The target is the HTH-type transcriptional regulator MerD: MNAYTVSRLALDAGVSVHIVRDYLLRGLLRPVACTTGGYGLFDDAALQRLCFVRAAFEAGIGLGALARLCRALDAANCDETAAQLAVLRQFVERRREALANLEVQLAAMPTAPAQHAESLP

The starting antibody Fv, with its heavy chain (HC) and light chain (LC) each numbered sequentially, is: VH: EVQLQQSGPGLVKPSQTLSLTCAISGDSVSTTGAFWNWIRQSPSRGLEWLGRTDYMSKWRNDYAVSVKSRITINPDTSKNQFSLQLNSVTPEDTAVYYCAREGGDYYDSAYYWAFDVWGQGTMVTVSS VL: QAVVTQPASVSGSPGQSITISCTGTSSDVLENNFVSWYQQHPGKAPKLIIYEDSKRPSGISYRFSGSKSGNTASLTISGLQAEDEANYYCSSFNEKPSFGGGTKVTVL

Structure prediction before any mutation:
Amino acid sequence: MNAYTVSRLALDAGVSVHIVRDYLLRGLLRPVACTTGGYGLFDDAALQRLCFVRAAFEAGIGLGALARLCRALDAANCDETAAQLAVLRQFVERRREALANLEVQLAAMPTAPAQHAESLP
Amino acid sequence: EVQLQQSGPGLVKPSQTLSLTCAISGDSVSTTGAFWNWIRQSPSRGLEWLGRTDYMSKWRNDYAVSVKSRITINPDTSKNQFSLQLNSVTPEDTAVYYCAREGGDYYDSAYYWAFDVWGQGTMVTVSS
Amino acid sequence: QAVVTQPASVSGSPGQSITISCTGTSSDVLENNFVSWYQQHPGKAPKLIIYEDSKRPSGISYRFSGSKSGNTASLTISGLQAEDEANYYCSSFNEKPSFGGGTKVTVL
């Protein structure tokens, strides 16, 4: 089992140390242990969660929804976890539908100007 | 009961540095799970978040883009307070300045995601 | 820049219920983020009245309720009283906090 410092966790997840600390304070990430100086230690599961949360955030899911999911996971509440995952799936599906509609509209746009017919008062 | 008490001068001349302090009672500035914020309020801008400091094994600062080049927030663990320093002020910096605690405890279930304790406010006027 | 918007004012008579809206400037901004609400009387600091969309801190009257549907958060004040006359601000928390422009509540 790997043990990561905050700096190593940030490096391996491709985020700043500021992001890791912010996620710790907001309940999105938990250490496996704390040192006497308050320095957190993390395992591979923490890295996997950080990567997931970051990917979801960059896809447009807000930290509030992610905090609700993380609270449910940390409480081992299977019913609440399933409920929060359903919420996230609904958000993703709505975004996919909006993008699909946009693709249809872009495909229907003319690539060359129409001759004269569209410039009349 | 956590309380925040502000102090600092209410009049500052243009181009000088605005300096305010916020003393904390009932909590520690170095408590992991709390953010210590400065927020200002003016009739033209409303409430405007300026920045925060927090401690988790090291001190971290985060500043609003609008003031990032001029702002410094410093904690002082020996006096249990944190300060605001805003350089090169103009009349546009005239406002009531508040310090505020942002609640967050990553070991407990109660994450506020809100400013749950406020200082009394300090009216700062920037004029010659 | 403003992340959320509020109406400039809302009024009601004593005993009525009023609702203050807080809408994200882009779609989904509030749906996935926590919203908090603050009451501010003239000359006083803001006071937290709702956090995490709908939760009340200890000591806040049950007359205040928060809700959120899609990209709009709402603060409802039931049984309106003269002391409720104040400015009300919503705030959205993501990476950095932001505030709405405030709503002045007038009790007629």
């Amino acid at each position: 089992m790997n043990a990561y410092t905050v700096s190593r966790l940030a490096l391996d997840a491709g985020v700043s140390v500021h992001i890791v600390r912010d996620y710790l304070l907001r309940g999105l990430l938990r250490p496996v242990a704390c040192t006497t100086g308050g320095y957190g230690l993390f395992d591979d599961a923490a890295l996997q969660r950080l990567c997931f949360v970051r990917a979801a955030f960059e896809a447009g899911i807000g930290l509030g929804a992610l905090a609700r999911l993380c609270r449910a996971l940390d409480a081992a509440n299977c019913d609440e976890t399933a409920a929060q995952l359903a919420v996230l799936r609904q958000f993703v599906e709505r975004r996919r539908e909006a993008l699909a509609n946009l693709e249809v509209q872009l495909a229907a746009m003319p690539t060359a100007p129409a001759q004269h017919a569209e410039s009349l008062p | 009961e956590v309380q925040l008490q502000q102090s600092g001068p209410g009049l500052v001349k243009p181009s000088q540095t605005l300096s305010l302090t916020c003393a904390i009672s009932g909590d520690s500035v170095s408590t992991t799970g709390a953010f210590w914020n400065w927020i200002r309020q003016s009739p033209s801008r409303g409430l405007e978040w300026l920045g925060r400091t927090d401690y988790m094994s090291k001190w971290r600062n985060d500043y609003a883009v609008s003031v990032k080049s001029r702002i410094t927030i410093n904690p002082d663990t020996s006096k249990n307070q944190f300060s605001l320093q805003l350089n090169s002020v103009t009349p546009e910096d005239t406002a009531v300045y508040y310090c505020a605690r942002e609640g967050g405890d990553y070991y407990d279930s109660a994450y506020y995601w809100a400013f749950d304790v406020w200082g009394q406010g300090t009216m700062v006027t920037v004029s010659s | 820049q403003a992340v959320v918007t509020q109406p400039a004012s809302v009024s009601g008579s004593p005993g009525q219920s009023i609702t203050i809206s807080c809408t994200g400037t882009s779609s989904d901004v509030l749906e996935n983020n926590f919203v908090s609400w603050y009451q501010q009387h003239p000359g006083k600091a803001p006071k937290l009245i709702i956090y995490e969309d709908s939760k009340r801190p200890s000591g806040i009257s049950y007359r205040f309720s928060g809700s959120k549907s899609g990209n709009t958060a709402s603060l409802t004040i039931s049984g309106l009283q003269a002391e409720d006359e104040a400015n009300y601000y919503c705030s959205s928390f993501n990476e950095k906090p932001s505030f709405g422009g405030g709503t002045k509540v007038t009790v007629l």

All structures here are models, and the effects on binding are computed estimates that have not been tested in the lab.

The first variant changes S to P at HC position 109 and Y to F at HC position 112, and its predicted affinity is lower. Neither CDR-H3 residue has a lasting contact with MerD in the parent, and the variant cannot be placed reliably, so contacts do not explain the loss. An altered loop shape is one possibility.

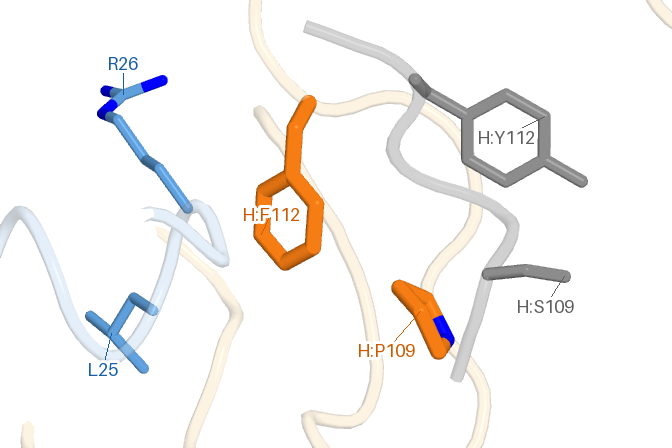
S to P at HC position 109 and Y to F at HC position 112 are shown with target L25 and R26, with old side chains in gray, new ones in orange and target residues in blue. Dashes in these pictures mark polar contacts in a single prediction; only those that persist from model to model count as bonds in the text.

Changing Y to F at HC position 107 and D to G at LC position 53 is disfavored by the calculation. HC Y107 has no stable partner, but LC D53 forms a salt bridge with target R68. Glycine cannot supply that charge, which may be why the model finds no clear binding mode.

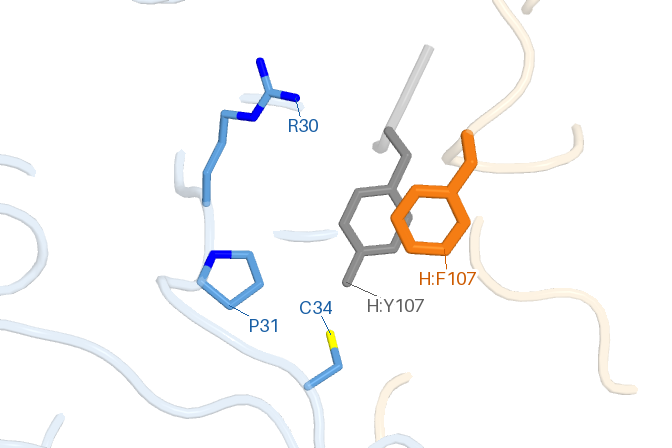
Y to F at HC position 107 is overlaid on the parent's pose, with target R30, P31 and C34.

With W to F at HC position 113 and E to D at LC position 95, predicted binding is reduced. In the parent, HC W113 rests against target R26 and L63, while LC E95 pairs with target R54 and touches F57. The variant's pose is uncertain, but both replacements are smaller and may fall short of these partners.

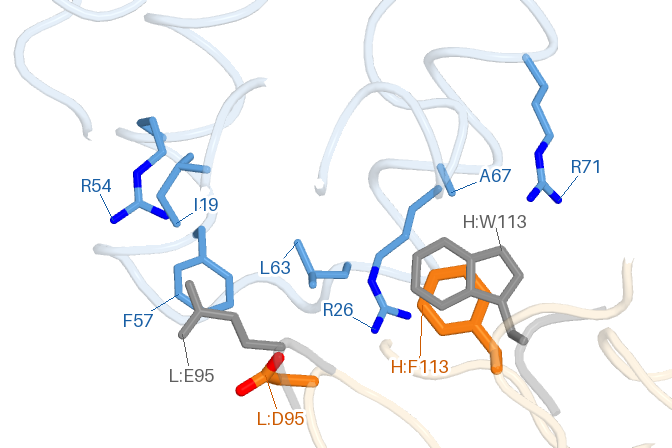
W to F at HC position 113 and E to D at LC position 95 appear with target R26, R54, F57 and L63.

Next come F to D at LC position 34 and D to S at LC position 53, a pair that is inferior by the score. It removes both the ring lying against target G64 and R68 and the existing salt bridge to R68. The new aspartate apparently cannot compensate, and no dependable pose emerges.

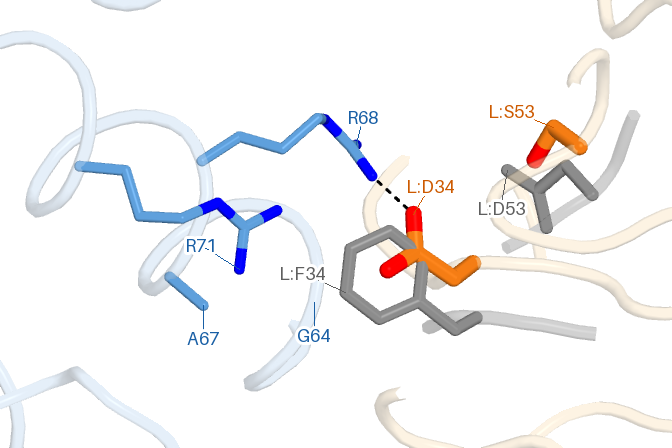
F to D at LC position 34 and D to S at LC position 53 appear with target G64, A67, R68 and R71.

A variant with R to Y at HC position 60 and N to S at LC position 32 has much higher predicted affinity. LC S32, in CDR-L1, keeps the asparagine's backbone hydrogen bonds to target G64 and A65. It also nestles against target I61 and G62 and hydrogen bonds to the G62 backbone, suggesting that a small polar side chain fits this glycine-rich stretch.

In CDR-H2, HC Y60 gives up the arginine's bonds to target H18 and D22 but still leans on R21, now without bringing a positive charge to it. Elsewhere, salt bridges appear from HC D54 to target R21 and from LC D28 to target R94. Neither change can be credited alone, and both are carried into the new parent.

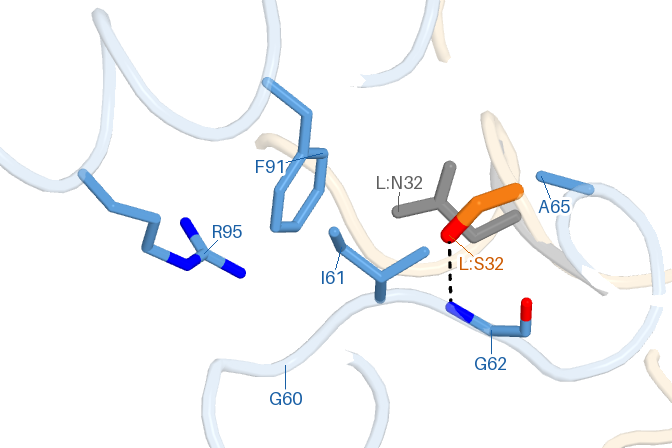
N to S at LC position 32 is shown with target I61, G62, A65 and F91.

Against this parent, W to F at HC position 113 with F to T at LC position 34 is strongly disfavored by the calculation. The two original rings together cover target R26, L63, G64, A67 and R68. Shrinking both probably leaves that helical surface poorly filled, although the variant's placement is too uncertain to tell.

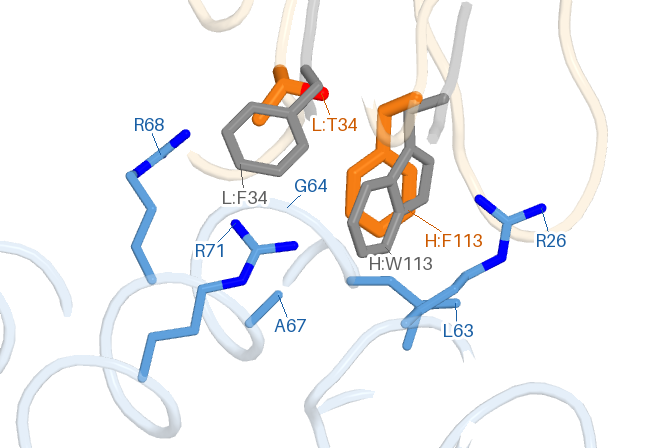
W to F at HC position 113 and F to T at LC position 34 appear with target R26, L63, G64, A67 and R68.

Combining G to L at HC position 33 with D to G at LC position 53 sharply reduces predicted binding. HC G33 only grazes target L25, and without a trustworthy pose the leucine's effect is unclear. As in both earlier variants that replace LC D53, the acid that pairs with target R68 is gone, a plausible common cost.

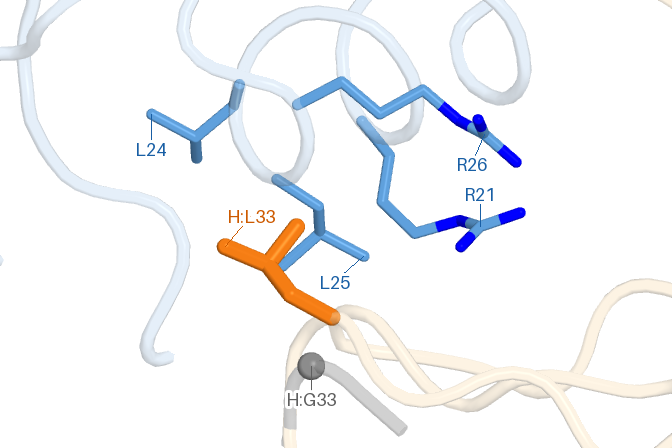
G to L at HC position 33 is overlaid on the parent's pose, with target R21, L24, L25 and R26.

Changing Y to K at HC position 60 and Y to F at HC position 106 leaves predicted binding essentially unchanged. The lysine gains a salt bridge with target D22 and touches H18, but also sits near the positive R21, so attraction and repulsion may cancel. HC F106 keeps the contact with target L25 and loses L24. The parent is retained.

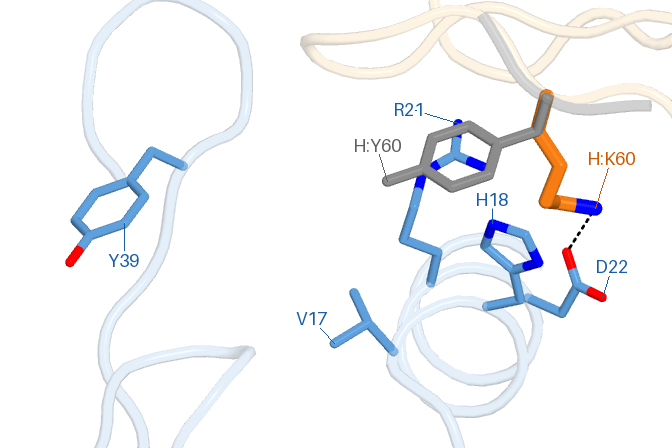
Y to K at HC position 60 is shown with target H18, R21 and D22.

With G to E at HC position 33 and M to K at HC position 56, predicted binding is improved. HC M56 lies against target R21, L24 and Y39, whereas the lysine lies along H18, R21 and L25. HC D54 trades its salt bridge with target R21 for a hydrogen bond to H18, and HC Y60 also shifts from R21 to H18.

HC E33, like the glycine, only brushes target L25, though its charge may suit the arginine-rich surface. The contacts do not reveal which change matters more. Both become part of the parent.

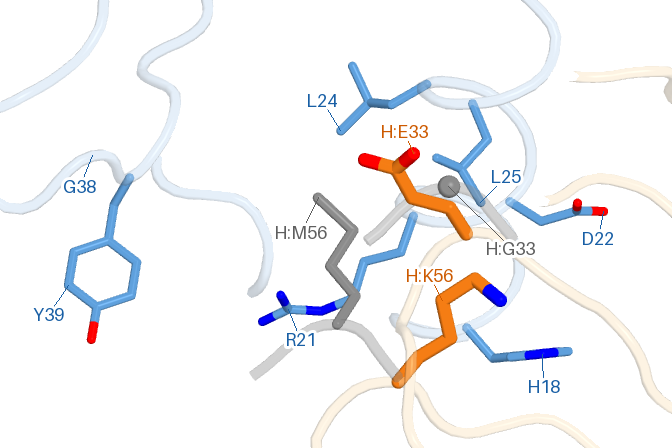
G to E at HC position 33 and M to K at HC position 56 appear with target H18, R21, L24, L25 and Y39.

The next variant, Y to L at HC position 60 with W to Y at HC position 113, is far inferior by the score. The leucine reaches target V17, H18 and R21, but HC D54 and K56 lose their hold on H18. HC Y113 keeps target R26 and A67 while losing L63, so either site could account for the drop.

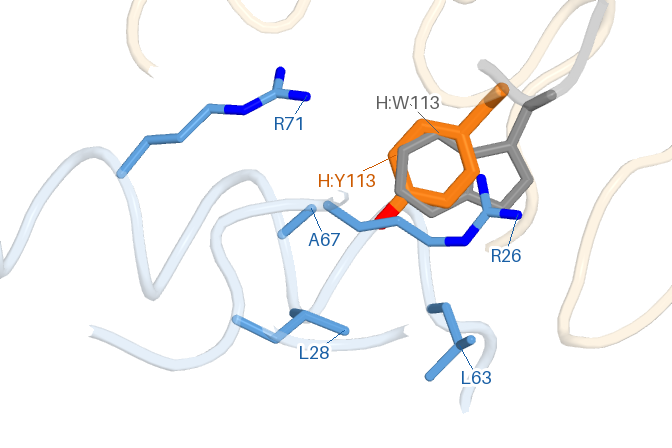
W to Y at HC position 113 is shown with target R26, L63 and A67.

Pairing W to Y at HC position 113 with S to D at LC position 32 gives much lower predicted affinity. The tyrosine hydrogen bonds to the backbone of target R26 but leaves L63 and A67. LC D32 preserves the serine's hydrogen bonds yet loses target I61. Polar bonds seem unable to make up for the missing nonpolar contact.

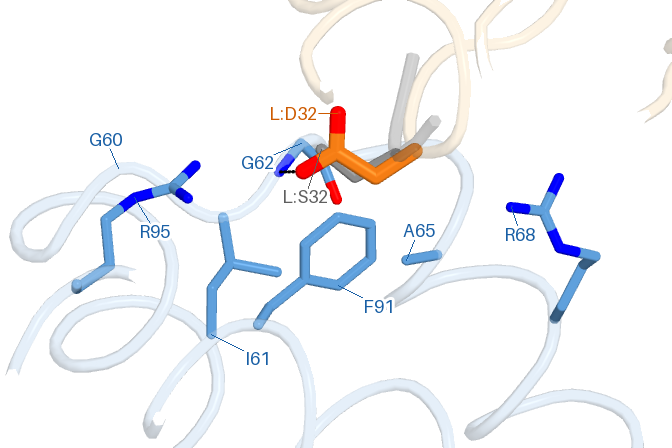
S to D at LC position 32 is shown with target I61, G62, A65 and F91.

Changing F to P at LC position 34 and N to D at LC position 94 is heavily disfavored by the calculation. Proline removes the ring over target G64, A67 and R68 and may distort CDR-L1. LC N94 hydrogen bonds to the backbone of target L63, a role that aspartate, lacking a side-chain donor, may not fill. The model gives no reliable pose to check either idea.

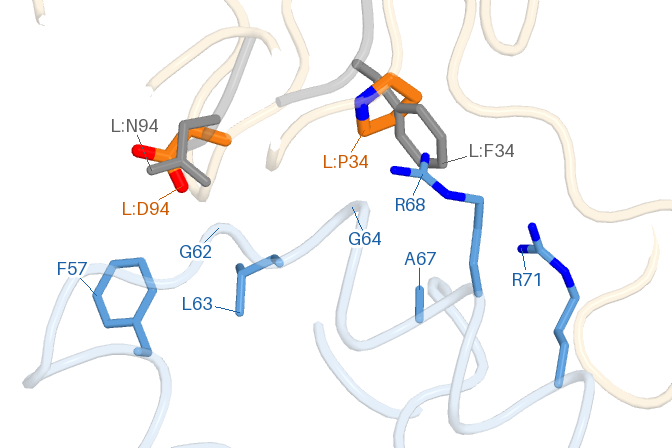
F to P at LC position 34 and N to D at LC position 94 appear with target L63, G64, A67 and R68.

With Y to F at HC position 60 and F to H at LC position 34, predicted binding is greatly reduced. The histidine hydrogen bonds to target R68 but no longer lies snugly against it or A67. HC F60 moves from target H18 to V17 and R21, and HC D54 and K56 lose H18 too. That echoes the leucine variant, hinting that HC Y60 helps organize this loop in the current parent.

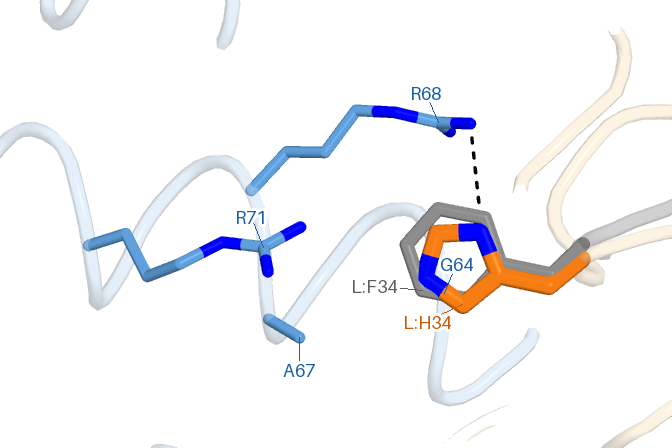
F to H at LC position 34 is shown with target G64, A67, R68 and R71.

A variant with W to Y at HC position 113 and N to D at LC position 94 has lower predicted affinity. Here the tyrosine holds target R26 and L63 but not A67, while LC D94 loses the hydrogen bond to the L63 backbone. The drop is milder than in the other HC Y113 variants, perhaps because the ring still reaches target L63, though the accompanying changes also differ.

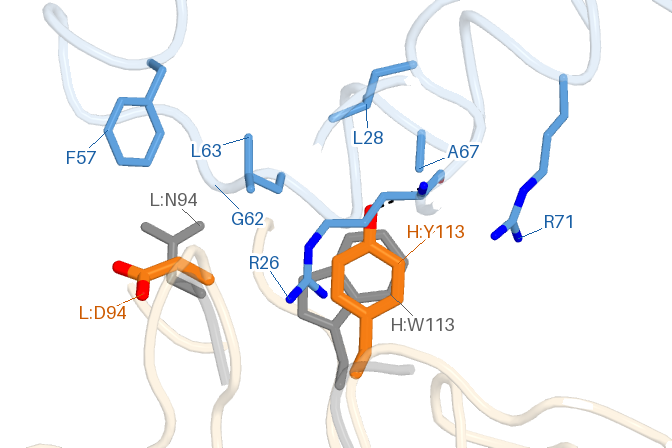
W to Y at HC position 113 and N to D at LC position 94 appear with target R26, L63 and A67.

The best design overall carries HC E33, K56 and Y60 together with LC S32. Its interface is modeled with confidence, and its predicted affinity is much higher than that of the start: VH: EVQLQQSGPGLVKPSQTLSLTCAISGDSVSTTEAFWNWIRQSPSRGLEWLGRTDYKSKWYNDYAVSVKSRITINPDTSKNQFSLQLNSVTPEDTAVYYCAREGGDYYDSAYYWAFDVWGQGTMVTVSS VL: QAVVTQPASVSGSPGQSITISCTGTSSDVLESNFVSWYQQHPGKAPKLIIYEDSKRPSGISYRFSGSKSGNTASLTISGLQAEDEANYYCSSFNEKPSFGGGTKVTVL

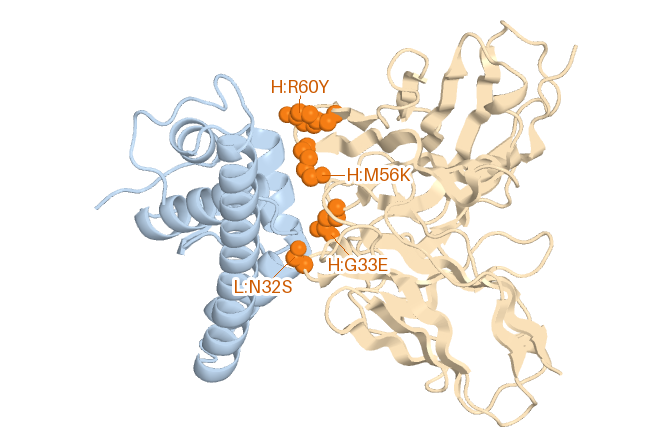
The final complex shows MerD in pale blue and the antibody in pale orange, with side chains that differ from the start as orange spheres.

For MerD, the predictions favor a binder that meets its arginines with acids: HC E102 for target R26, LC E95 for R54, LC D53 for R68, LC E52 for R71, and LC D28 and E31 for the R94 and R95 patch. They also favor large hydrophobic rings, HC W113 and LC F34, over the helical surface around target L63 and A67. Small polar residues, LC S32 and N94, bond to the neighboring target backbone, while HC D54, K56 and Y60 gather around target H18.

The calculations argue against shrinking or adding polarity to those two rings, removing the acid at LC position 53, or putting aspartate at LC positions 32 and 94, where the partner is backbone rather than arginine. Because every variant carries two changes, these preferences for individual positions remain inferences.